# Fitting a nanobody to the strands of a recombinase domain

A site built mostly from β-strands poses a double chemical problem. Its exposed backbone needs hydrogen-bond partners in the proper geometry, while its side chains mix greasy surface with charges that are costly to remove from water. The target here, a resolvase/invertase-type recombinase catalytic domain-containing protein, presents such a site to a nanobody. All structures and binding effects described below are computed, not measured.

Target sequence: MIESVVALLMFVNAEIKEARLQENMAGCLRGKRHAERQFSESVTYKCWKGSAELEDNIDGSKSIKKLIIE

Starting nanobody: EVQLVESGGGLVQPGGSLRLSCAASGFTLSSIASIGWVRRAPGKGEELVARIFFRLDPTSYADSVKGRFTISADISKNTAYLQMNSLRVEDTAVYYCARSGKRIRVRGRNFDYWGQGTLVTVSS

Backbone model:
Amino acid sequence: MIESVVALLMFVNAEIKEARLQENMAGCLRGKRHAERQFSESVTYKCWKGSAELEDNIDGSKSIKKLIIE
Amino acid sequence: EVQLVESGGGLVQPGGSLRLSCAASGFTLSSIASIGWVRRAPGKGEELVARIFFRLDPTSYADSVKGRFTISADISKNTAYLQMNSLRVEDTAVYYCARSGKRIRVRGRNFDYWGQGTLVTVSS
């Protein structure tokens, strides 16, 4: 339920709008660079490693439900 | 008793500066995820203008205040601050400080306690 993860976080106007699971920090940094090619001053991407509460999707994959900021 | 008490609001001319304080009691800033400053102006909804996370790397700002406002915290004084520079008439609002607990639901501010607010009026 609670697991250690790497997540690509998307911030819009000081709010976390999306958190995507990443395989590792290197993959997260590649994903971050790809996302940043879009020009927007209101959107910031950050790679984060920490604990998260996960939920199961219908297809058996997992998504982040909550970040546990310790 | 959990409390957040804002201070430092007032009347200021355009281009001026104010520093808001948010004194926390009943808990320590190190025990929560974030403090945010939210403002409410007539005819406009609430706007989260700045947020500081204590365990997550970034401070974050609304586009409307980037480069002009700075959020900070002094853990030893259990107090967060909002330095507001180059104030404009559209910054006139009641400013609230709010906290988030350690669990942050994706897509949401997750504020669980709010201060009473402090009025900032920017007018010539």

Residues are numbered sequentially along each chain, without an antibody numbering scheme. In the starting model, the binder's CDR3 loop pairs with the backbone of target Ile16, Lys65, Leu67 and Ile69, while CDR2 lies against residues including target Leu9, Phe11, Ala14 and Trp48. Each trial makes one change to the binder and is compared with the working design, the best sequence so far.

## 1. I104N

Binder Ile104, in CDR3, shares a backbone hydrogen bond with target Leu67. With asparagine in its place, the design ranks far worse, and the change is dropped. The variant cannot be placed reliably on the target, so its contacts are unknown. Asparagine has the same backbone groups to offer, which suggests that the loss of a nonpolar side chain is responsible.

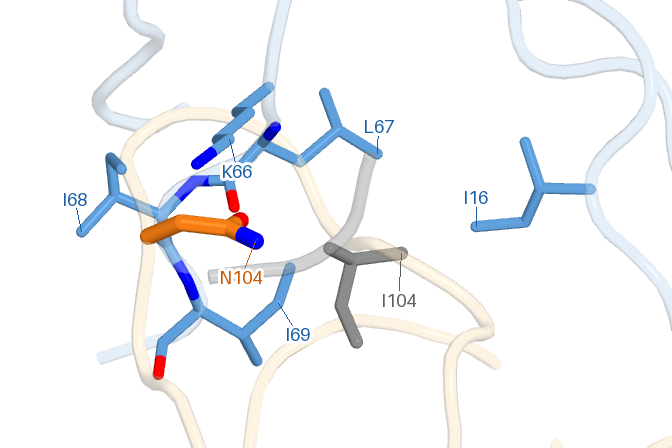
I104N, laid onto the earlier design's pose, with the old side chain gray, the new one orange, and target Ile16, Lys66, Leu67, Ile68 and Ile69 blue. Dashes in these pictures mark polar contacts in a single prediction; the discussion ignores those that don't recur across predictions.

## 2. R51F

Binder Arg51, in CDR2, rests against target Ala14. Exchanging it for phenylalanine leaves predicted affinity about the same, and arginine stays. The ring also touches Ala14, though binder Arg109 no longer nestles against target Glu15. A flat aromatic group can apparently stand in for arginine in this setting.

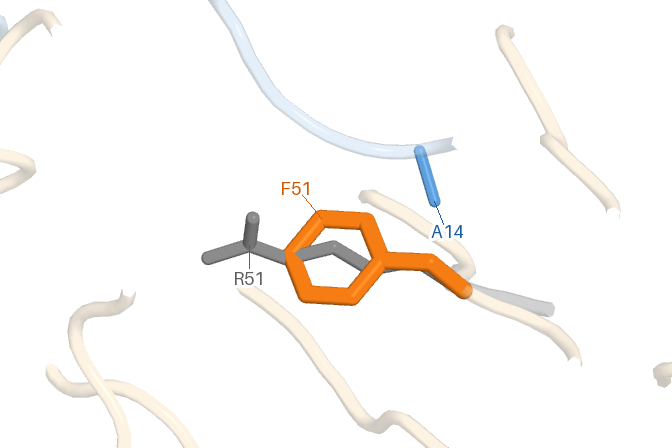
R51F beside target Ala14.

## 3. K102R

Binder Lys102, in CDR3, bonds through its backbone to that of target Ile69. The arginine variant ranks about level and is not carried forward. It keeps the bond, leans on Ile69 and adds a salt bridge to target Glu70. The new charge pair may only repay the cost of taking both groups partly out of water.

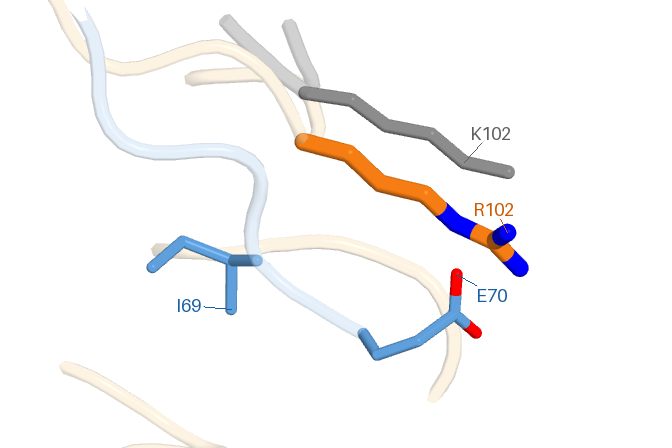
K102R with target Ile69 and Glu70.

## 4. I104L

Binder Ile104, the backbone partner of target Leu67, now becomes its isomer leucine. The modelled interface improves, and I104L enters the working design. Leu104 retains the pairing and reaches target Ile69, while binder Ser60 gains a hydrogen bond to the backbone of target Ala14. Moving the branch one carbon outward probably lets the same nonpolar volume fit more snugly.

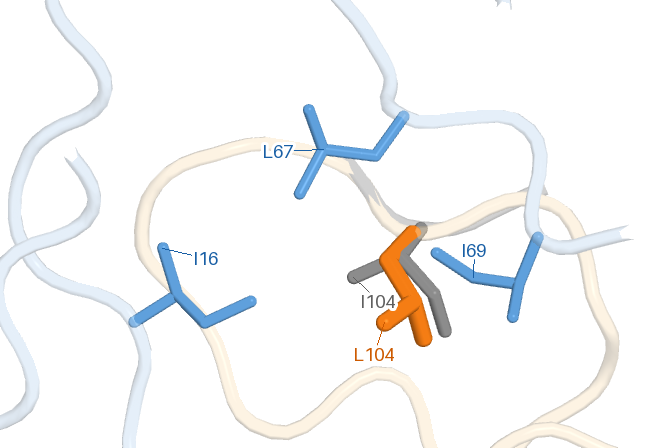
I104L among target Ile16, Leu67 and Ile69.

## 5. K102F

In the working design, binder Lys102 both touches target Ile69 and pairs with its backbone. Phenylalanine here is expected to hurt, so lysine remains. The backbone bond survives, but the ring lies against target Ile68 and Glu70 instead of Ile69. A bulky hydrophobe beside a carboxylate may hinder its hydration, although the contacts do not establish this.

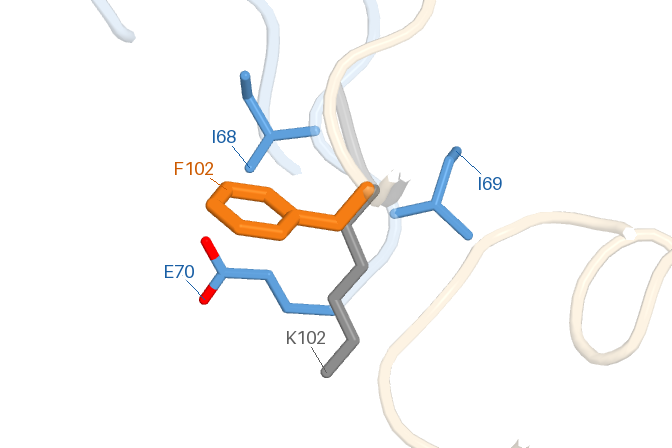
K102F with target Ile68, Ile69 and Glu70.

## 6. R55T

Binder Arg55, in CDR2, lies against target Ile69 and Glu70 and hydrogen-bonds to the Glu70 backbone. Shortening it to threonine makes little difference to the ranking, and the change is set aside. Thr55 touches only Ile69. The interactions with Glu70 therefore seem to be worth little, perhaps because a residue at the end of a chain is mobile.

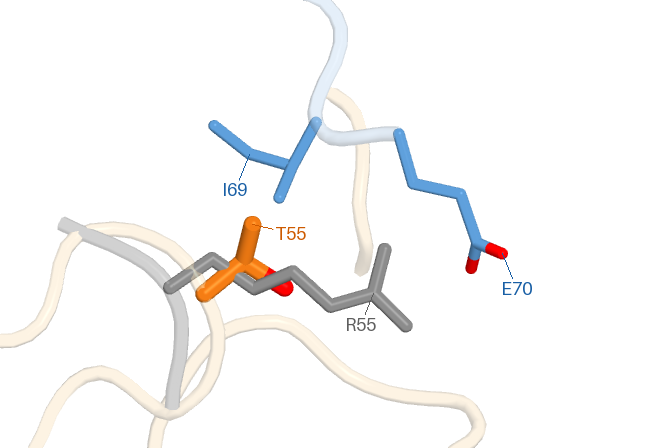
R55T beside target Ile69 and Glu70.

## 7. V106D

Binder Val106, in CDR3, sits among target Glu18, Ala19 and Ile64 and pairs with the backbone of target Lys65. Predicted affinity decreases sharply with aspartate, and valine is retained. No dependable bound arrangement emerges. A likely reason is that the carboxylate would have to shed water beside nonpolar groups while approaching the like charge of Glu18.

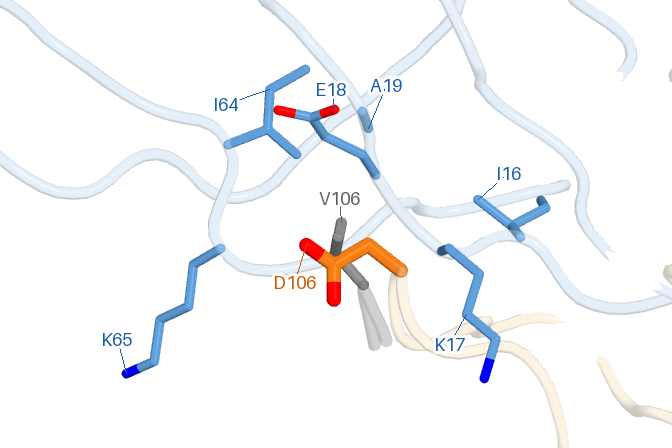
V106D with target Ile16, Lys17, Glu18, Ala19, Ile64 and Lys65.

## 8. F53T

Binder Phe53, in CDR2, meets another aromatic residue, target Phe11. The threonine variant ranks far worse and is discarded. Its position on the target is too uncertain for contacts to be read. A short, partly polar side chain probably cannot cover Phe11 as the ring does.

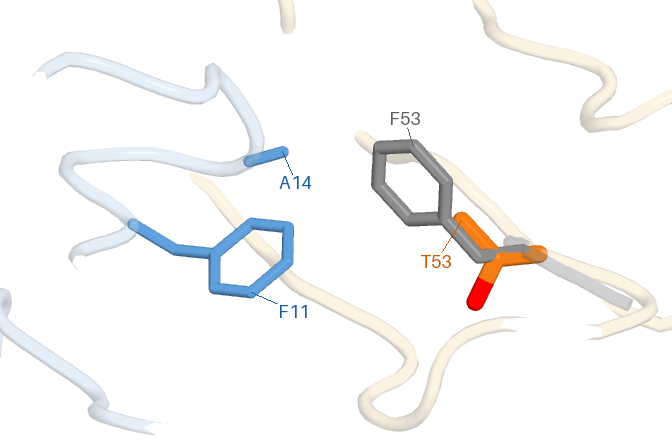
F53T near target Phe11 and Ala14.

## 9. V106F

Phenylalanine now replaces binder Val106, which contacts target Glu18, Ala19 and Ile64 and bonds to the Lys65 backbone. This change is expected to hurt greatly, and the working design keeps valine. The prediction again fails to settle on a trustworthy complex. Since both a charged residue and a large hydrophobe fare badly, the position appears to need something compact as well as nonpolar.

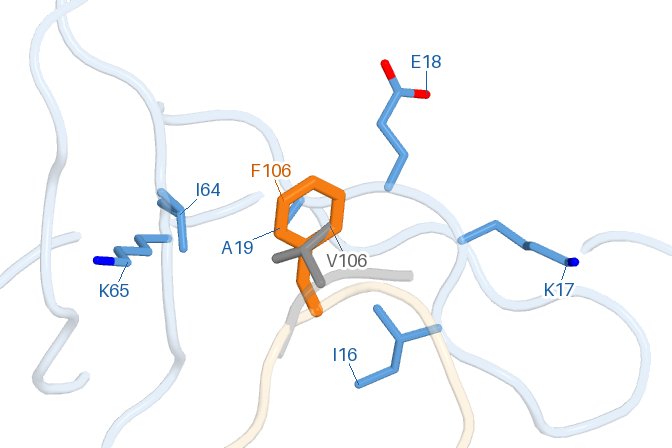
V106F with target Ile16, Lys17, Glu18, Ala19, Ile64 and Lys65.

## 10. R107G

Binder Arg107, in CDR3, pairs with the backbone of target Ile16 and lies alongside target Lys17. When glycine removes the side chain, predicted affinity increases, and R107G is carried forward with I104L. Gly107 keeps only the backbone bond. Removing a positive charge next to Lys17 may relieve repulsion, or glycine may let the loop bend with less strain; this trial cannot separate the two.

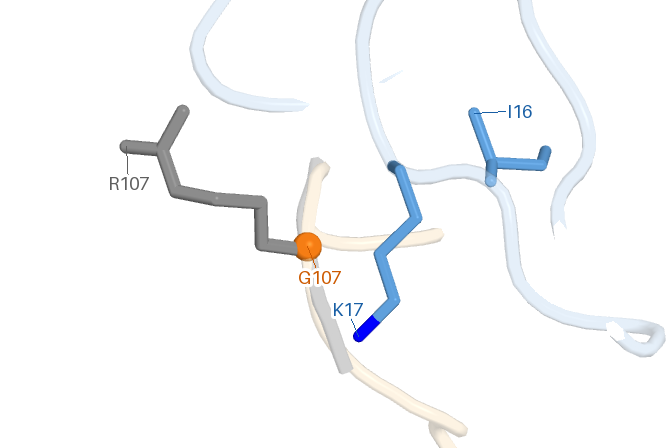
R107G beside target Ile16 and Lys17.

## 11. K102G

Binder Lys102, which rests on target Ile69 and bonds to its backbone, is also cut back to glycine. The ranking holds steady, and lysine stays. Gly102 preserves the hydrogen bond but gives up the packing. With lysine, arginine and glycine comparable, the backbone seems to do the useful work here, though phenylalanine shows that a side chain can still interfere.

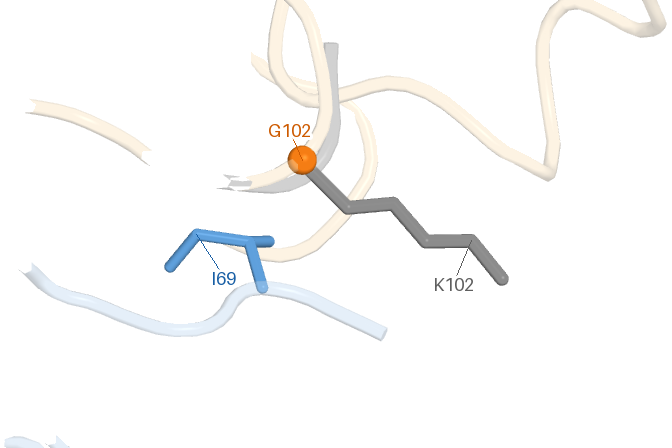
K102G beside target Ile69.

## 12. L104Q

Binder Leu104 touches target Ile69 and pairs with target Leu67. With glutamine, the modelled interface deteriorates severely, so leucine is kept. Gln104 makes both of those contacts, although binder Ser60 loses its bond to the backbone of target Ala14. As with asparagine, the likely cost is a polar amide in nonpolar surroundings. Touching the same neighbours does not guarantee the same energy.

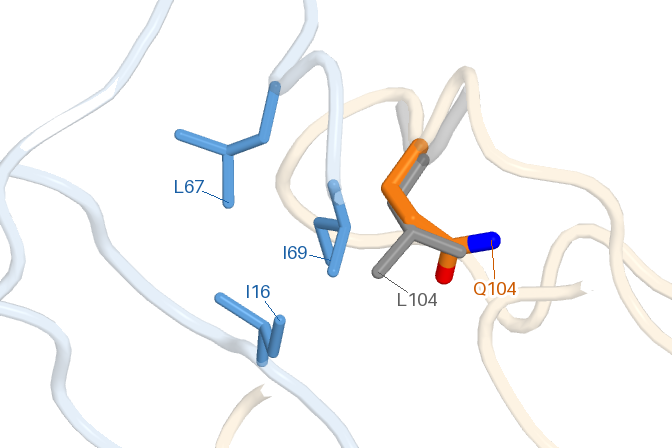
L104Q among target Ile16, Leu67 and Ile69.

## 13. P58Y

Binder Pro58, in CDR2, sits against target Phe11. Tyrosine here ranks far better, and P58Y joins the working design. Tyr58 still meets Phe11 and extends across target Thr44 and Lys46. A backbone hydrogen bond to Lys46 passes from binder Leu56 to Asp57, while binder Arg109 loses its salt bridge with target Glu15. The broad ring probably covers more of the strand surface, and removing proline may also free the loop to adjust.

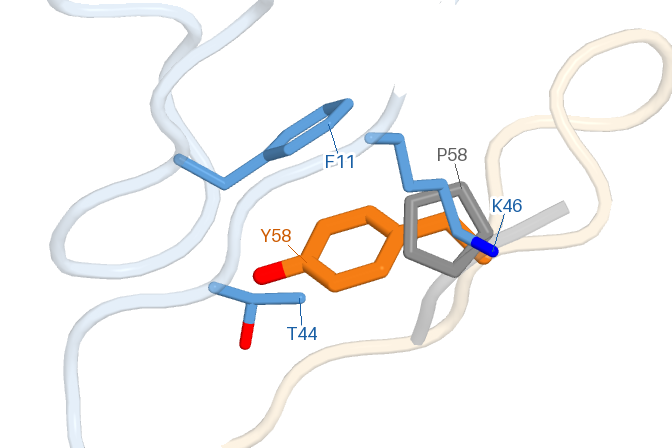
P58Y with target Phe11, Thr44 and Lys46.

## 14. R105G

Binder Arg105, in CDR3, only grazes target Lys65 and Lys66. Predicted affinity decreases on changing it to glycine, and arginine remains. Gly105 has similarly marginal contact, so the contacts do not explain the result. One possibility is that glycine loosens the strand-like stretch between binder Leu104 and Val106.

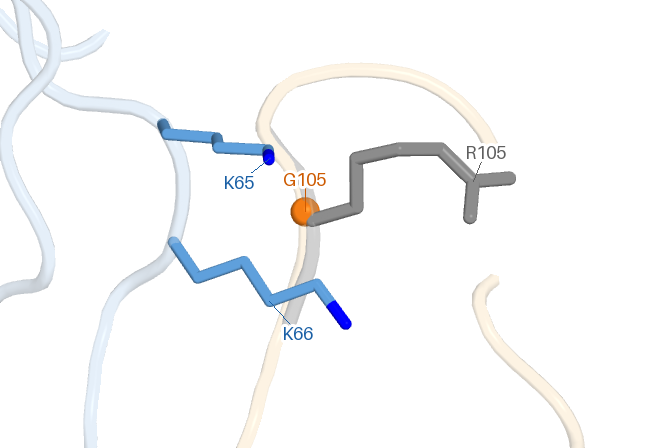
R105G near target Lys65 and Lys66.

## 15. L104W

Tryptophan takes the place of binder Leu104, which bonds to the backbone of target Leu67 and leans on target Ile69. The variant ranks far worse and is dropped. Trp104 keeps both interactions and also reaches target Ile16. Elsewhere, binder Asp57 loses its bond to target Lys46, binder Val106 parts from target Ile64, and binder Arg105 comes near the like charge of target Lys65. The large ring seems to fit only by displacing other parts of the interface.

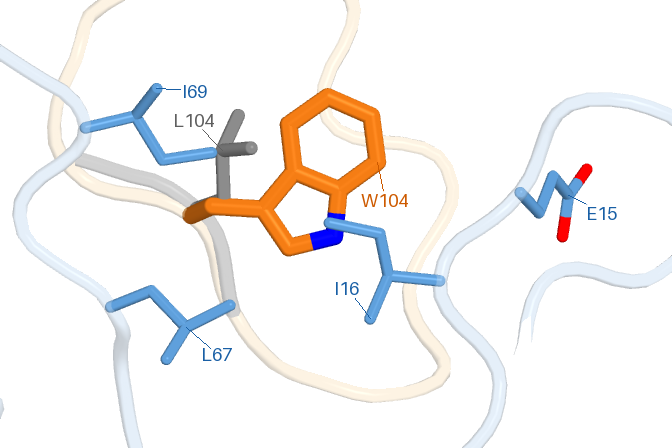
L104W with target Glu15, Ile16, Leu67 and Ile69.

## 16. R55V

Binder Arg55, which contacts target Ile69 and Glu70 and bonds to the latter's backbone, becomes valine. Predicted affinity is essentially unchanged, and the working design stands. Val55 touches both residues without the hydrogen bond, and binder Arg105 moves near the positive charge of target Lys65. Together with threonine, this suggests that position 55 needs neither length nor charge.

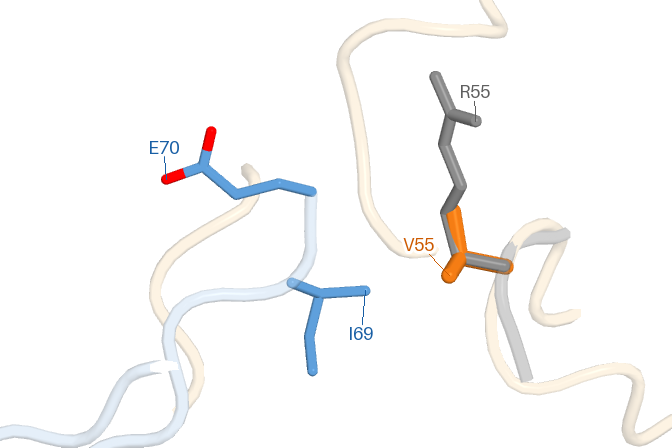
R55V beside target Ile69 and Glu70.

## 17. R51L

In the current working design, binder Arg51 hydrogen-bonds to the backbone of target Ala14 as well as resting on it. Leucine is expected to hurt substantially and is not adopted. Leu51 touches Ala14 but cannot supply the bond, and binder Val106 loses contact with target Ile64. The missing bond may matter. Phenylalanine was tolerated, but in an earlier design that had no such bond to lose, and its flat shape may also fit better than branched leucine.

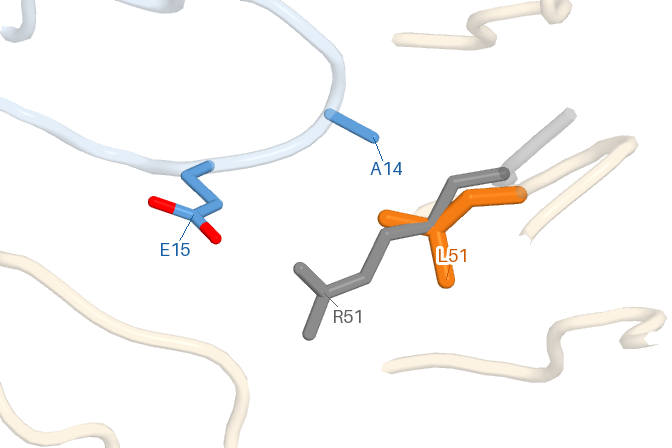
R51L near target Ala14 and Glu15.

## 18. R51W

Binder Arg51, with its packing and hydrogen bond at target Ala14, is replaced by tryptophan. The modelled interface deteriorates, though less than with leucine, and arginine is retained. Trp51 keeps only the packing. Binder Tyr58 gains a bond to the backbone of target Asn13, and binder Leu104 and Val106 both reach target Ile16. These additions apparently fall short of replacing arginine, although a flat side chain may mimic it in part.

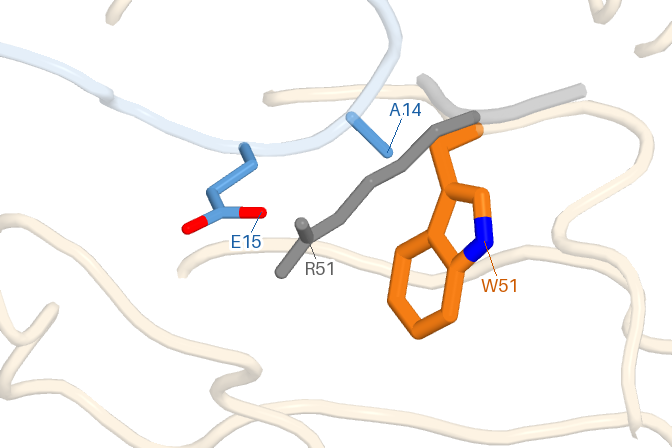
R51W near target Ala14 and Glu15.

## The resulting design

The best design of the series carries I104L/R107G/P58Y. It ranks far better than the start, and its interface is predicted with confidence.

Final nanobody: EVQLVESGGGLVQPGGSLRLSCAASGFTLSSIASIGWVRRAPGKGEELVARIFFRLDYTSYADSVKGRFTISADISKNTAYLQMNSLRVEDTAVYYCARSGKRLRVGGRNFDYWGQGTLVTVSS

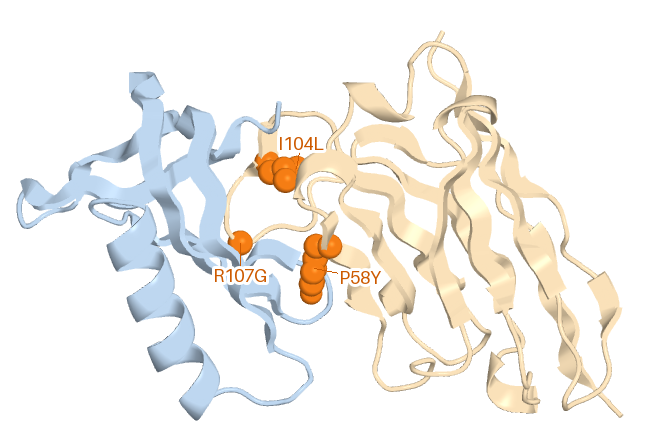
The whole final complex, with the target pale blue, the binder pale orange, and the side chains that differ from the start as orange spheres.

## What this target wants from a binder

The predictions favor a CDR3 whose backbone pairs with the target, joining binder positions 102, 104, 106 and 107 to target Ile69, Leu67, Lys65 and Ile16, respectively. Within that stretch they prefer aliphatic side chains of modest size, leucine at 104 and valine at 106. Glycine is favored over arginine at 107, while the reverse holds at 105.

In CDR2, the models favor the aromatic pair Phe53 and Tyr58 against target Phe11, with the tyrosine extending to target Thr44 and Lys46. Arginine is the safest choice at binder position 51, where it can bond to the backbone of target Ala14. Binder positions 55 and 102 are more permissive, and an added salt bridge from 102 brings no predicted gain.

The binder changes that the predictions advise against are amides or tryptophan at 104, aspartate or a large ring at 106, phenylalanine at 102, leucine or tryptophan at 51, and a small polar residue in place of the ring at 53.